Nanobody substitutions against a UrcA family protein

An aspartate, set in a short loop between two helical stretches, marked the site addressed here on a UrcA family protein from Pseudomonadota. The binder was a nanobody of 117 residues. Every structure and effect on binding below was a computed estimate, and none was measured.

Target sequence: MRFSFVLALSSALLLQACAPAYENGHLSRFINRERETRDACLRAQARQQDDRASAADTVGRAAAASCNAQNDRLIQAMSTADPSGEAEITEAIRKDATMQATRYVLHQRAYPESSSVPYPQ

Starting nanobody: DVQLVESGGGVVQPGGSLRLSCVASGYTLSGRPGGWYRQAPGKEREKVAHIYSDGSTSYADSAKGRFTISRDESKNTVYLQMNSLRPEDTAAYYCRAFDKNRLVFYWGQGTLVTVSS

The two are predicted to dock like this:
């Protein structure tokens, strides 16, 4: 049996008899990779676009908009694990992108010298 | 830790009924999306029913009119009432919750439903 790679989140093409890849969504390798990629984009764009004068949420919205492709990939990855295809999952992920970007703006304003300081959750 | 535990599966004849339960611990189901999924041998896991944050519901075509998802928030439990069961409903049934704050899914371990004469 072949694993269908991209849609392997349900990896159902692949792992039907095995321990489910979906027991804890945060442990899913595919979803986690897309989340990490999206978050890296948000951090980079928040840093790049922050003029340190505009409101943090204004910069955060702009940064999130610059990461739409990465956020759409995360949405697709999560939608594979959510066959319902429901808009509230998609909406939650879009809202989270803006919220996280805004948090990155605030964090880097508070700690401008260190990129290694853990971000608050 | 978040844990979802399904129960209520078993062997039933065609036309019979079962009620599945999913009890959550470490996570509050009230006001949050949840659902039931199933996986038959050799097939992909598929949606059966979904309950939205606002309490509204949706169903796969194969379940409409026969299955009802509901939530008892006082018991932190989601139910699937399955009526008019058919042999093709034979599968492992899994409960799922979506944590909107962490953007993760939580899954139960599954409960087996077998429909045969």

Both chains were numbered sequentially, without an antibody numbering scheme. At the start, the nanobody's framework Y37 and CDR3 R96 engaged that aspartate, target D82. CDR2 faced the acidic target residues E86 and E88, while F98, L103 and F105 of CDR3 covered a largely nonpolar patch including target M78, I89, A92 and I93. All substitutions were in the nanobody, each round building on the running best.

In round 1, Y52W in CDR2 was predicted to impair binding. The tyrosine had hydrogen-bonded to target E86 and rested against E86 and E88. The variant could not be placed reliably, but a bulkier ring lacking the hydroxyl may have suited these carboxylates poorly.

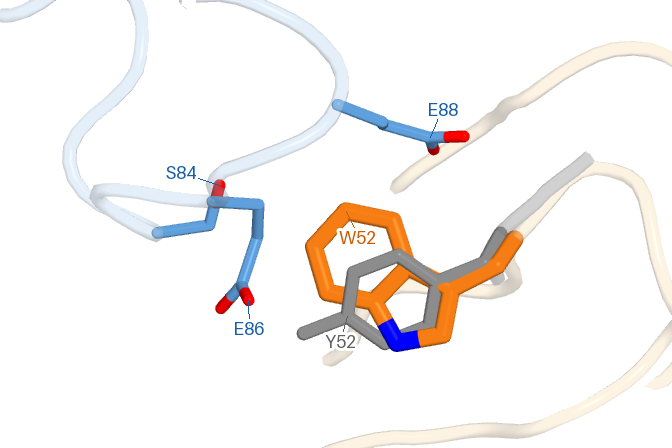
Y52W laid onto the earlier pose near target S84, E86 and E88, with the old side chain gray, the new one orange and target residues blue. Throughout, dashed lines are the polar contacts of just the one model drawn; the text follows the consensus of the predictions, so the two can differ.

Round 2 made V104S in CDR3, and the nanobody was predicted to bind more weakly. Valine had lain against target G25 and H26. No dependable pose emerged with serine, which was perhaps too polar for that spot.

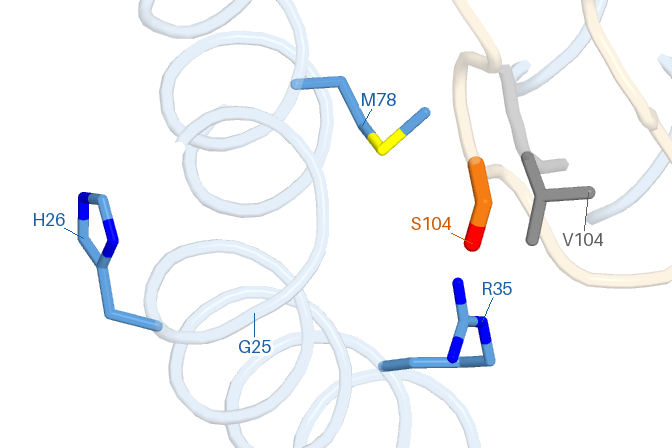
V104S with target G25, H26, R35 and M78.

Round 3 combined I51A and S58G in CDR2 with R96V in CDR3, which was predicted to destabilize the complex. I51 and S58 had only grazed target E88 and E86, whereas R96 had formed a salt bridge with D82. Losing that charge pair was a plausible cause, though the pose was uncertain and the substitutions were not separated.

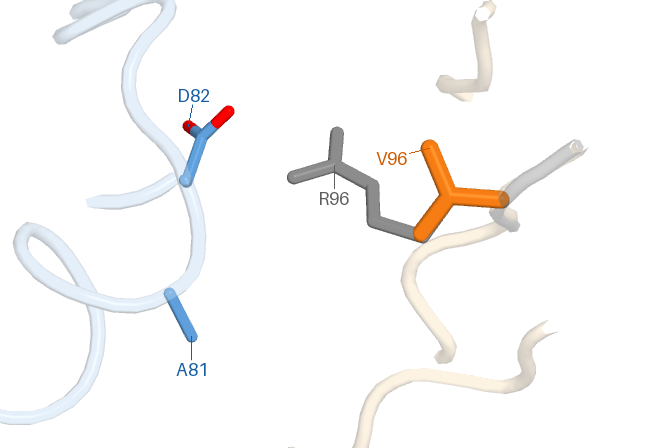
R96V laid onto the earlier pose beside target A81 and D82.

With Y106K in CDR3, round 4 was less likely to bind, by the model. The tyrosine had merely brushed target N24 and the variant had no settled pose, so contacts did not explain the result.

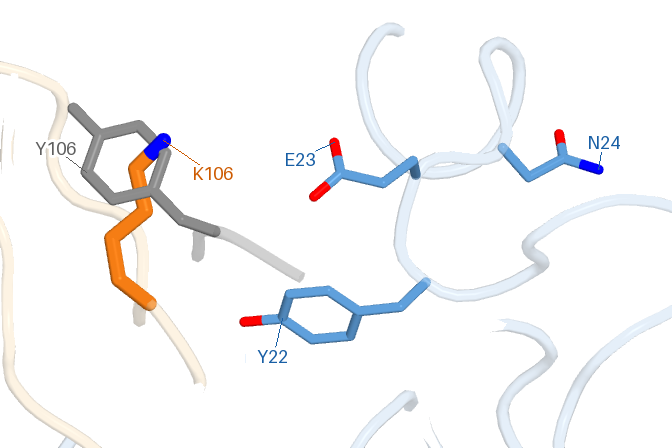
Y106K with target Y22, E23 and N24.

Round 5 tried Y52R, which was predicted to improve binding. Arginine replaced the tyrosine's hydrogen bond and packing with a salt bridge to target E86. The pose shifted, and nanobody W107 left target Y22. A positive charge presumably suited this acidic stretch better than either aromatic ring. This design became the running best.

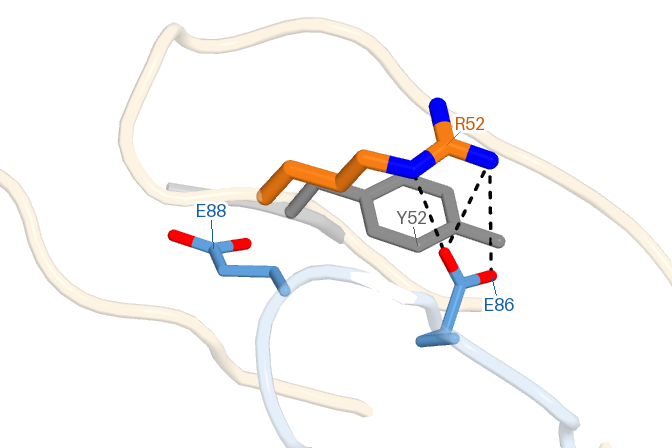
Y52R with target E86 and E88.

F98L in CDR3, in round 6, was predicted to weaken binding greatly. The phenylalanine had sat against target M78, I89 and A92, and with leucine the model found no convincing arrangement. Since both residues are hydrophobic, the ring's size and flat shape probably mattered.

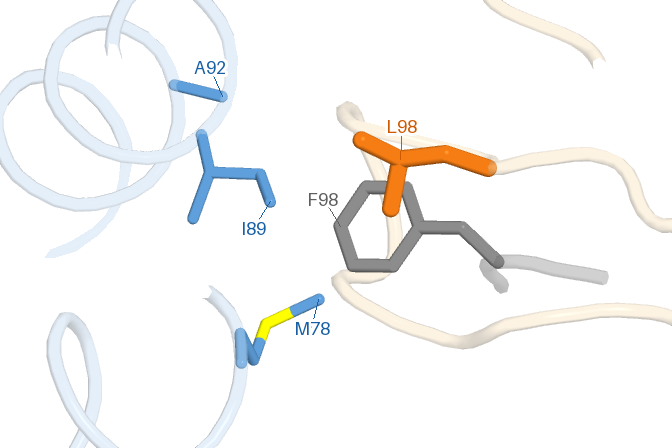
F98L with target M78, I89 and A92.

Round 7 brought together H50S in CDR2 with V104T and F105Y in CDR3, and the complex was predicted to be far less stable. H50 had touched target E86, and V104 had touched G25. F105 had made a backbone hydrogen bond with G25 and nestled among I31, M78, A81, D82 and I89. Each substitution added a hydroxyl, but with no reliable pose their effects could not be told apart.

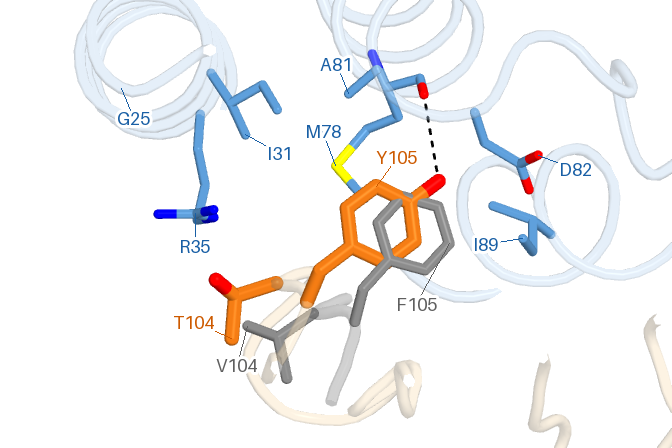
F105Y and V104T with target G25, I31, R35, M78, A81, D82 and I89.

In round 8, R52K, L103D and Y106R left the nanobody much less likely to bind, by the model. R52 had paired with target E86, and Y106 had been at the fringe, near N24. L103 had packed against I93 and D96 while hydrogen-bonding to R35 through backbone. An aspartate there could have lost nonpolar contact and repelled D96, although this group, whose pose was unresolved, did not isolate it.

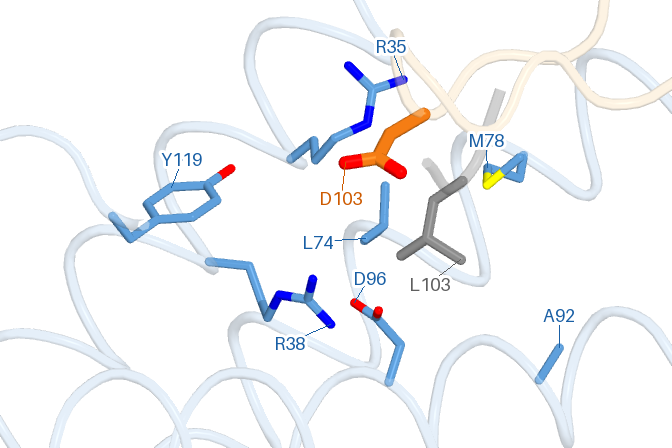
L103D laid onto the earlier pose among target R35, R38, L74, M78, A92, D96 and Y119.

Round 9 tested F105Y alone, and it was predicted to impair binding severely. The variant again lacked a trustworthy pose. The mostly nonpolar surroundings of target I31, M78 and I89 probably offered the hydroxyl neither room nor a partner. This substitution could have sufficed to explain round 7.

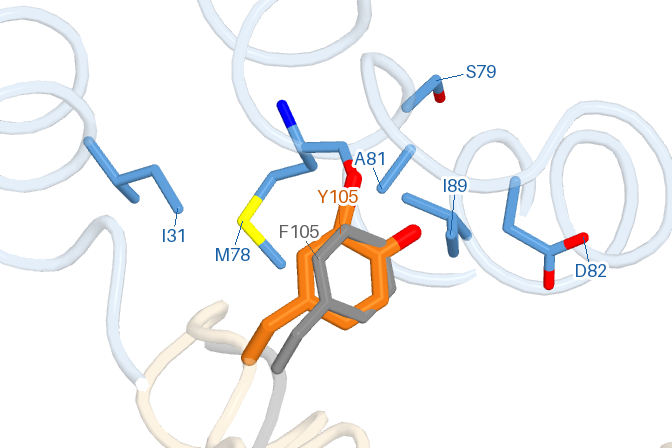
F105Y with target I31, M78, S79, A81, D82 and I89.

Round 10 introduced S58D, R96K and L103P, and the nanobody was predicted to bind more tightly. Position 58 gave up a hydrogen bond to target E86 and only skimmed S84. K96 preserved the salt bridge to D82. P103 kept the backbone hydrogen bond to R35 and the packing on I93 and D96, and also reached A92. In the shifted pose, nanobody K47 lost S84 and E86, and H50 lost E86. Proline may have stiffened CDR3 in a useful shape, but the credit was shared, and all three entered the running best.

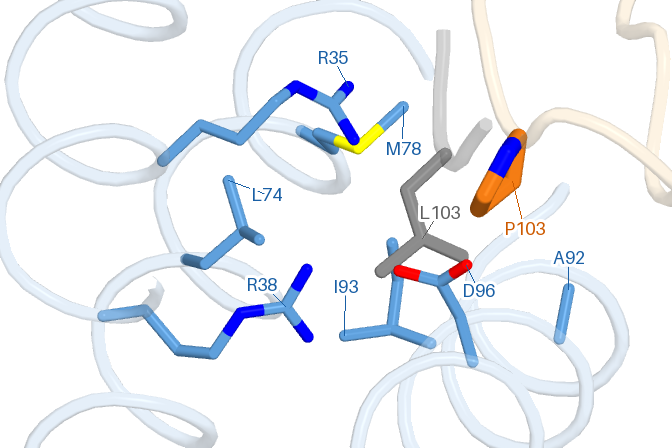
L103P with target R35, R38, L74, M78, A92, I93 and D96.

Round 11 repeated F98L on this new background, where it was predicted to destabilize the complex sharply. The ring had by then contacted target E88 as well as M78, I89 and A92. Leucine again yielded no clear pose, reinforcing the case for a large flat side chain.

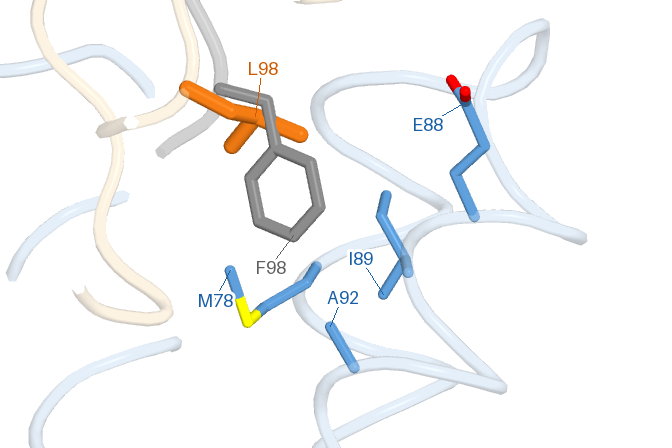
F98L laid onto the earlier pose with target M78, E88, I89 and A92.

The D58Q, F98Y and F105L variant of round 12 was predicted to bind far more weakly. D58 had hardly met target S84, but both phenylalanines had covered M78 and I89, with F105 also reaching Y22, I31, A81 and D82. Adding a hydroxyl to one ring and removing the other likely disturbed this shared packing, though no firm pose showed how.

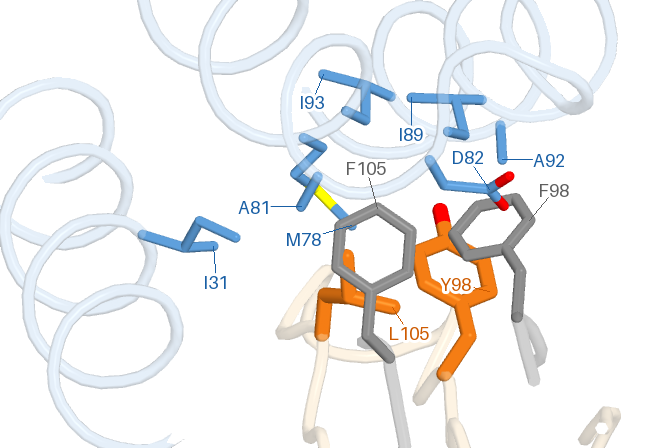
F105L and F98Y with target I31, M78, A81, D82, I89, A92 and I93.

In round 13, S53F and D58N in CDR2 with V104A in CDR3 were predicted to stabilize the complex. S53 had hydrogen-bonded to target E88, whereas F53 lay across D82, G85, E88 and I89 and made a backbone hydrogen bond to D82. N58 had no lasting contact, and position 104 moved from Y22 to the edge of R35 and M78.

The pose shifted so that nanobody R52 packed against target D82, and nanobody D54 met S84 through packing and a backbone hydrogen bond. K96 lost D82, including the salt bridge, and F98 lost A92. The new ring may have exploited the space over G85, which has no side chain, but its contribution was not isolated. All three were carried into the running best.

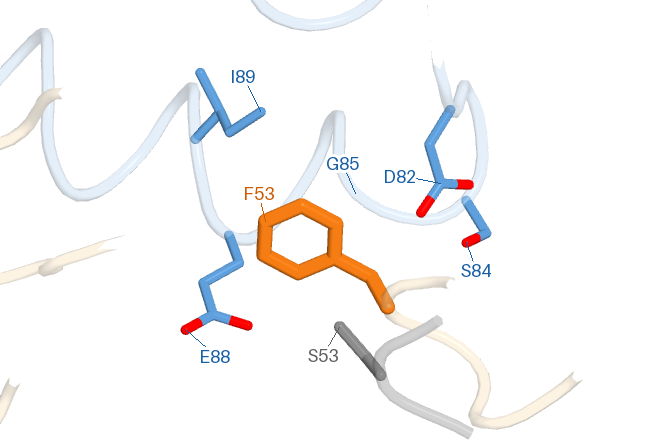
S53F with target D82, S84, G85, E88 and I89, the old binder laid onto the new pose.

Round 14 reverted three positions through R52Y, F53S and A104V, which was predicted to impair binding greatly. Y52 hydrogen-bonded to the backbone of target S84, S53 to E88, and V104 rested on Y22. As the pose moved, nanobody P33 regained E88, and Y37 and K96 regained D82, while D54 lost S84. These contacts apparently could not replace the broad CDR2 packing around D82.

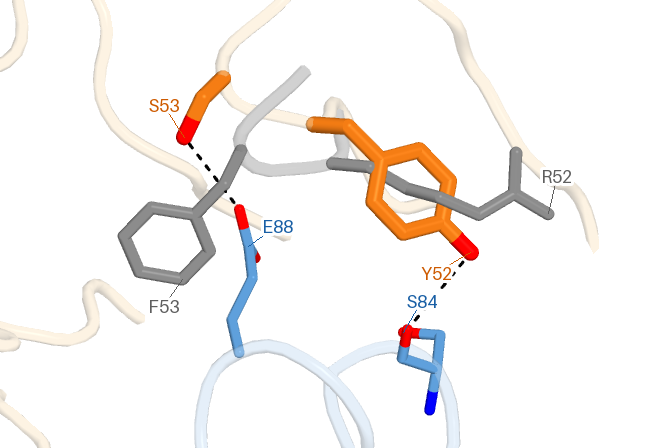
F53S and R52Y with target S84 and E88, the old binder laid onto the new pose.

R52Y, F53S and N58D made the round 15 variant far less likely to bind, by the model. It had no reliable pose despite keeping A104. N58 had been clear of the target, so suspicion fell mainly on losing R52 and F53, both of which had lain against target D82.

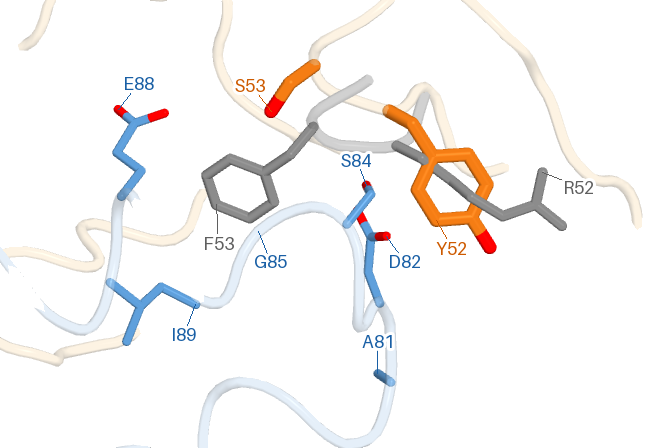
F53S and R52Y laid onto the earlier pose with target A81, D82, S84, G85, E88 and I89.

Round 16 placed K100P, F105L and Y106F in CDR3, and binding was predicted to be much weaker. K100 had only grazed target E88 and A92, and Y106 had no persistent contact, but F105 had packed against I31 and M78. Loss of that ring or a loop distorted by proline could have been responsible, and the pose was too uncertain to decide.

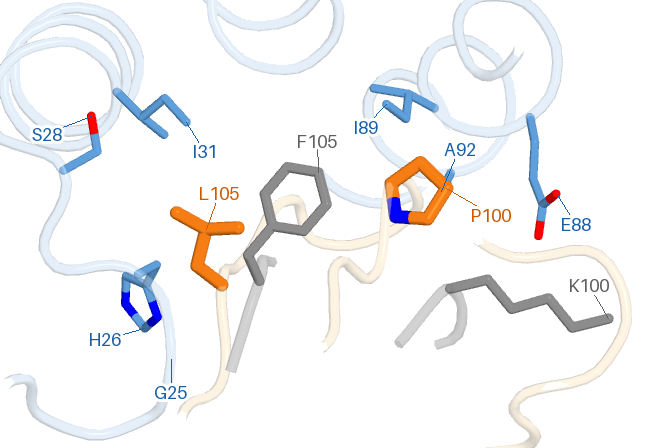
F105L and K100P laid onto the earlier pose with target G25, H26, S28, I31, E88, I89 and A92.

In round 17, R52Y, N58D and A104V were predicted to destabilize the complex heavily. Y52 lay on target S84 instead of D82, D58 stayed clear, and V104 met H26. The pose shifted, bringing K96 to A81 and D82 and F98 to A92, while F53, though retained, lost D82 and G85. Its placement therefore seemed to depend on other positions, possibly R52, which was also replaced in rounds 14 and 15.

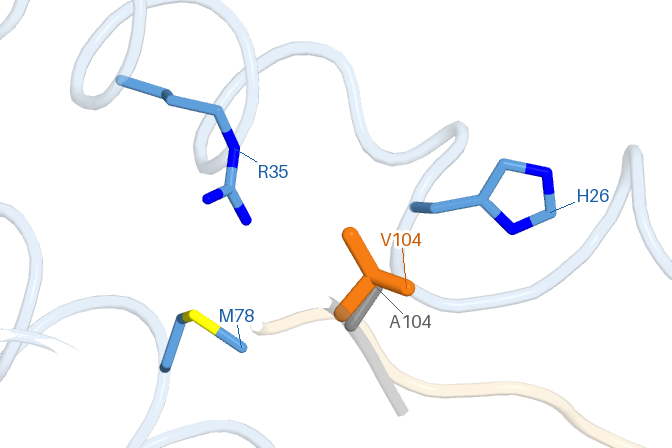
A104V with target H26, R35 and M78, the old binder laid onto the new pose.

Round 18 combined R32N in CDR1 with P103L and A104V, and the nanobody was predicted to bind far more weakly. Position 32 lost its faint touch on target E88. L103 kept R35, I93 and D96 but not A92, and V104 again met H26. In the altered pose, nanobody K47 and H50 returned to E86 and H50 bonded to E88, while R52 and F53 both left D82. Compact CDR3 residues may thus have helped seat CDR2.

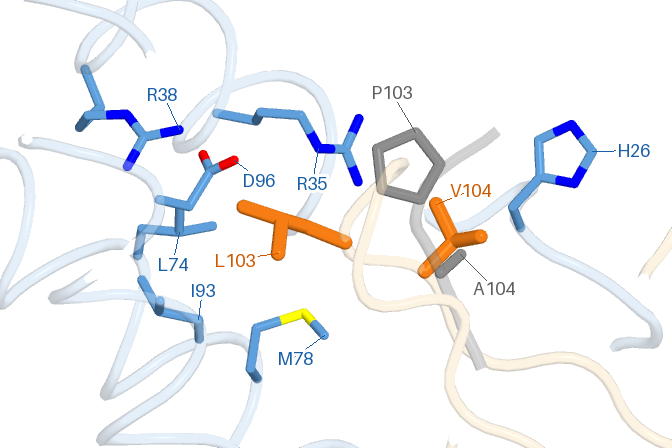
P103L and A104V with target H26, R35, R38, L74, M78, I93 and D96, the old binder laid onto the new pose.

The best design overall was that of round 13, carrying Y52R, S53F, S58N, R96K, L103P and V104A. It was predicted to bind far more tightly than the start, with a confidently modelled interface that also placed framework Q39 and R45 against target A19 and Y22.

Final nanobody: DVQLVESGGGVVQPGGSLRLSCVASGYTLSGRPGGWYRQAPGKEREKVAHIRFDGSTNYADSAKGRFTISRDESKNTVYLQMNSLRPEDTAAYYCKAFDKNRPAFYWGQGTLVTVSS

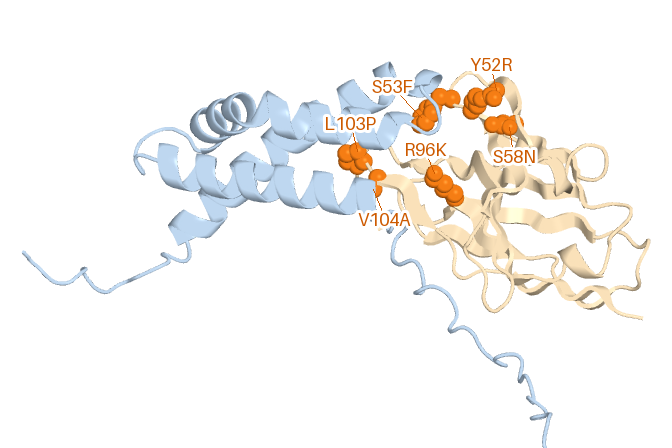
The whole final complex, with the target pale blue, the binder pale orange and side chains that differ from the start as orange spheres.

Against this target, the predictions favored phenylalanines at nanobody positions 98 and 105, covering target I31, M78 and I89. In CDR2 they favored arginine at 52 beside target D82 and, as part of a combination, phenylalanine at 53 over G85, with D54 against S84. Proline at 103, against target R35, A92, I93 and D96, and alanine at 104 were also favored in combination. The clearest things to avoid were leucine at 98 and tyrosine at 105, followed by aromatic residues at 52, serine at 104 and lysine at 106, along with combinations that drew CDR2 away from target D82.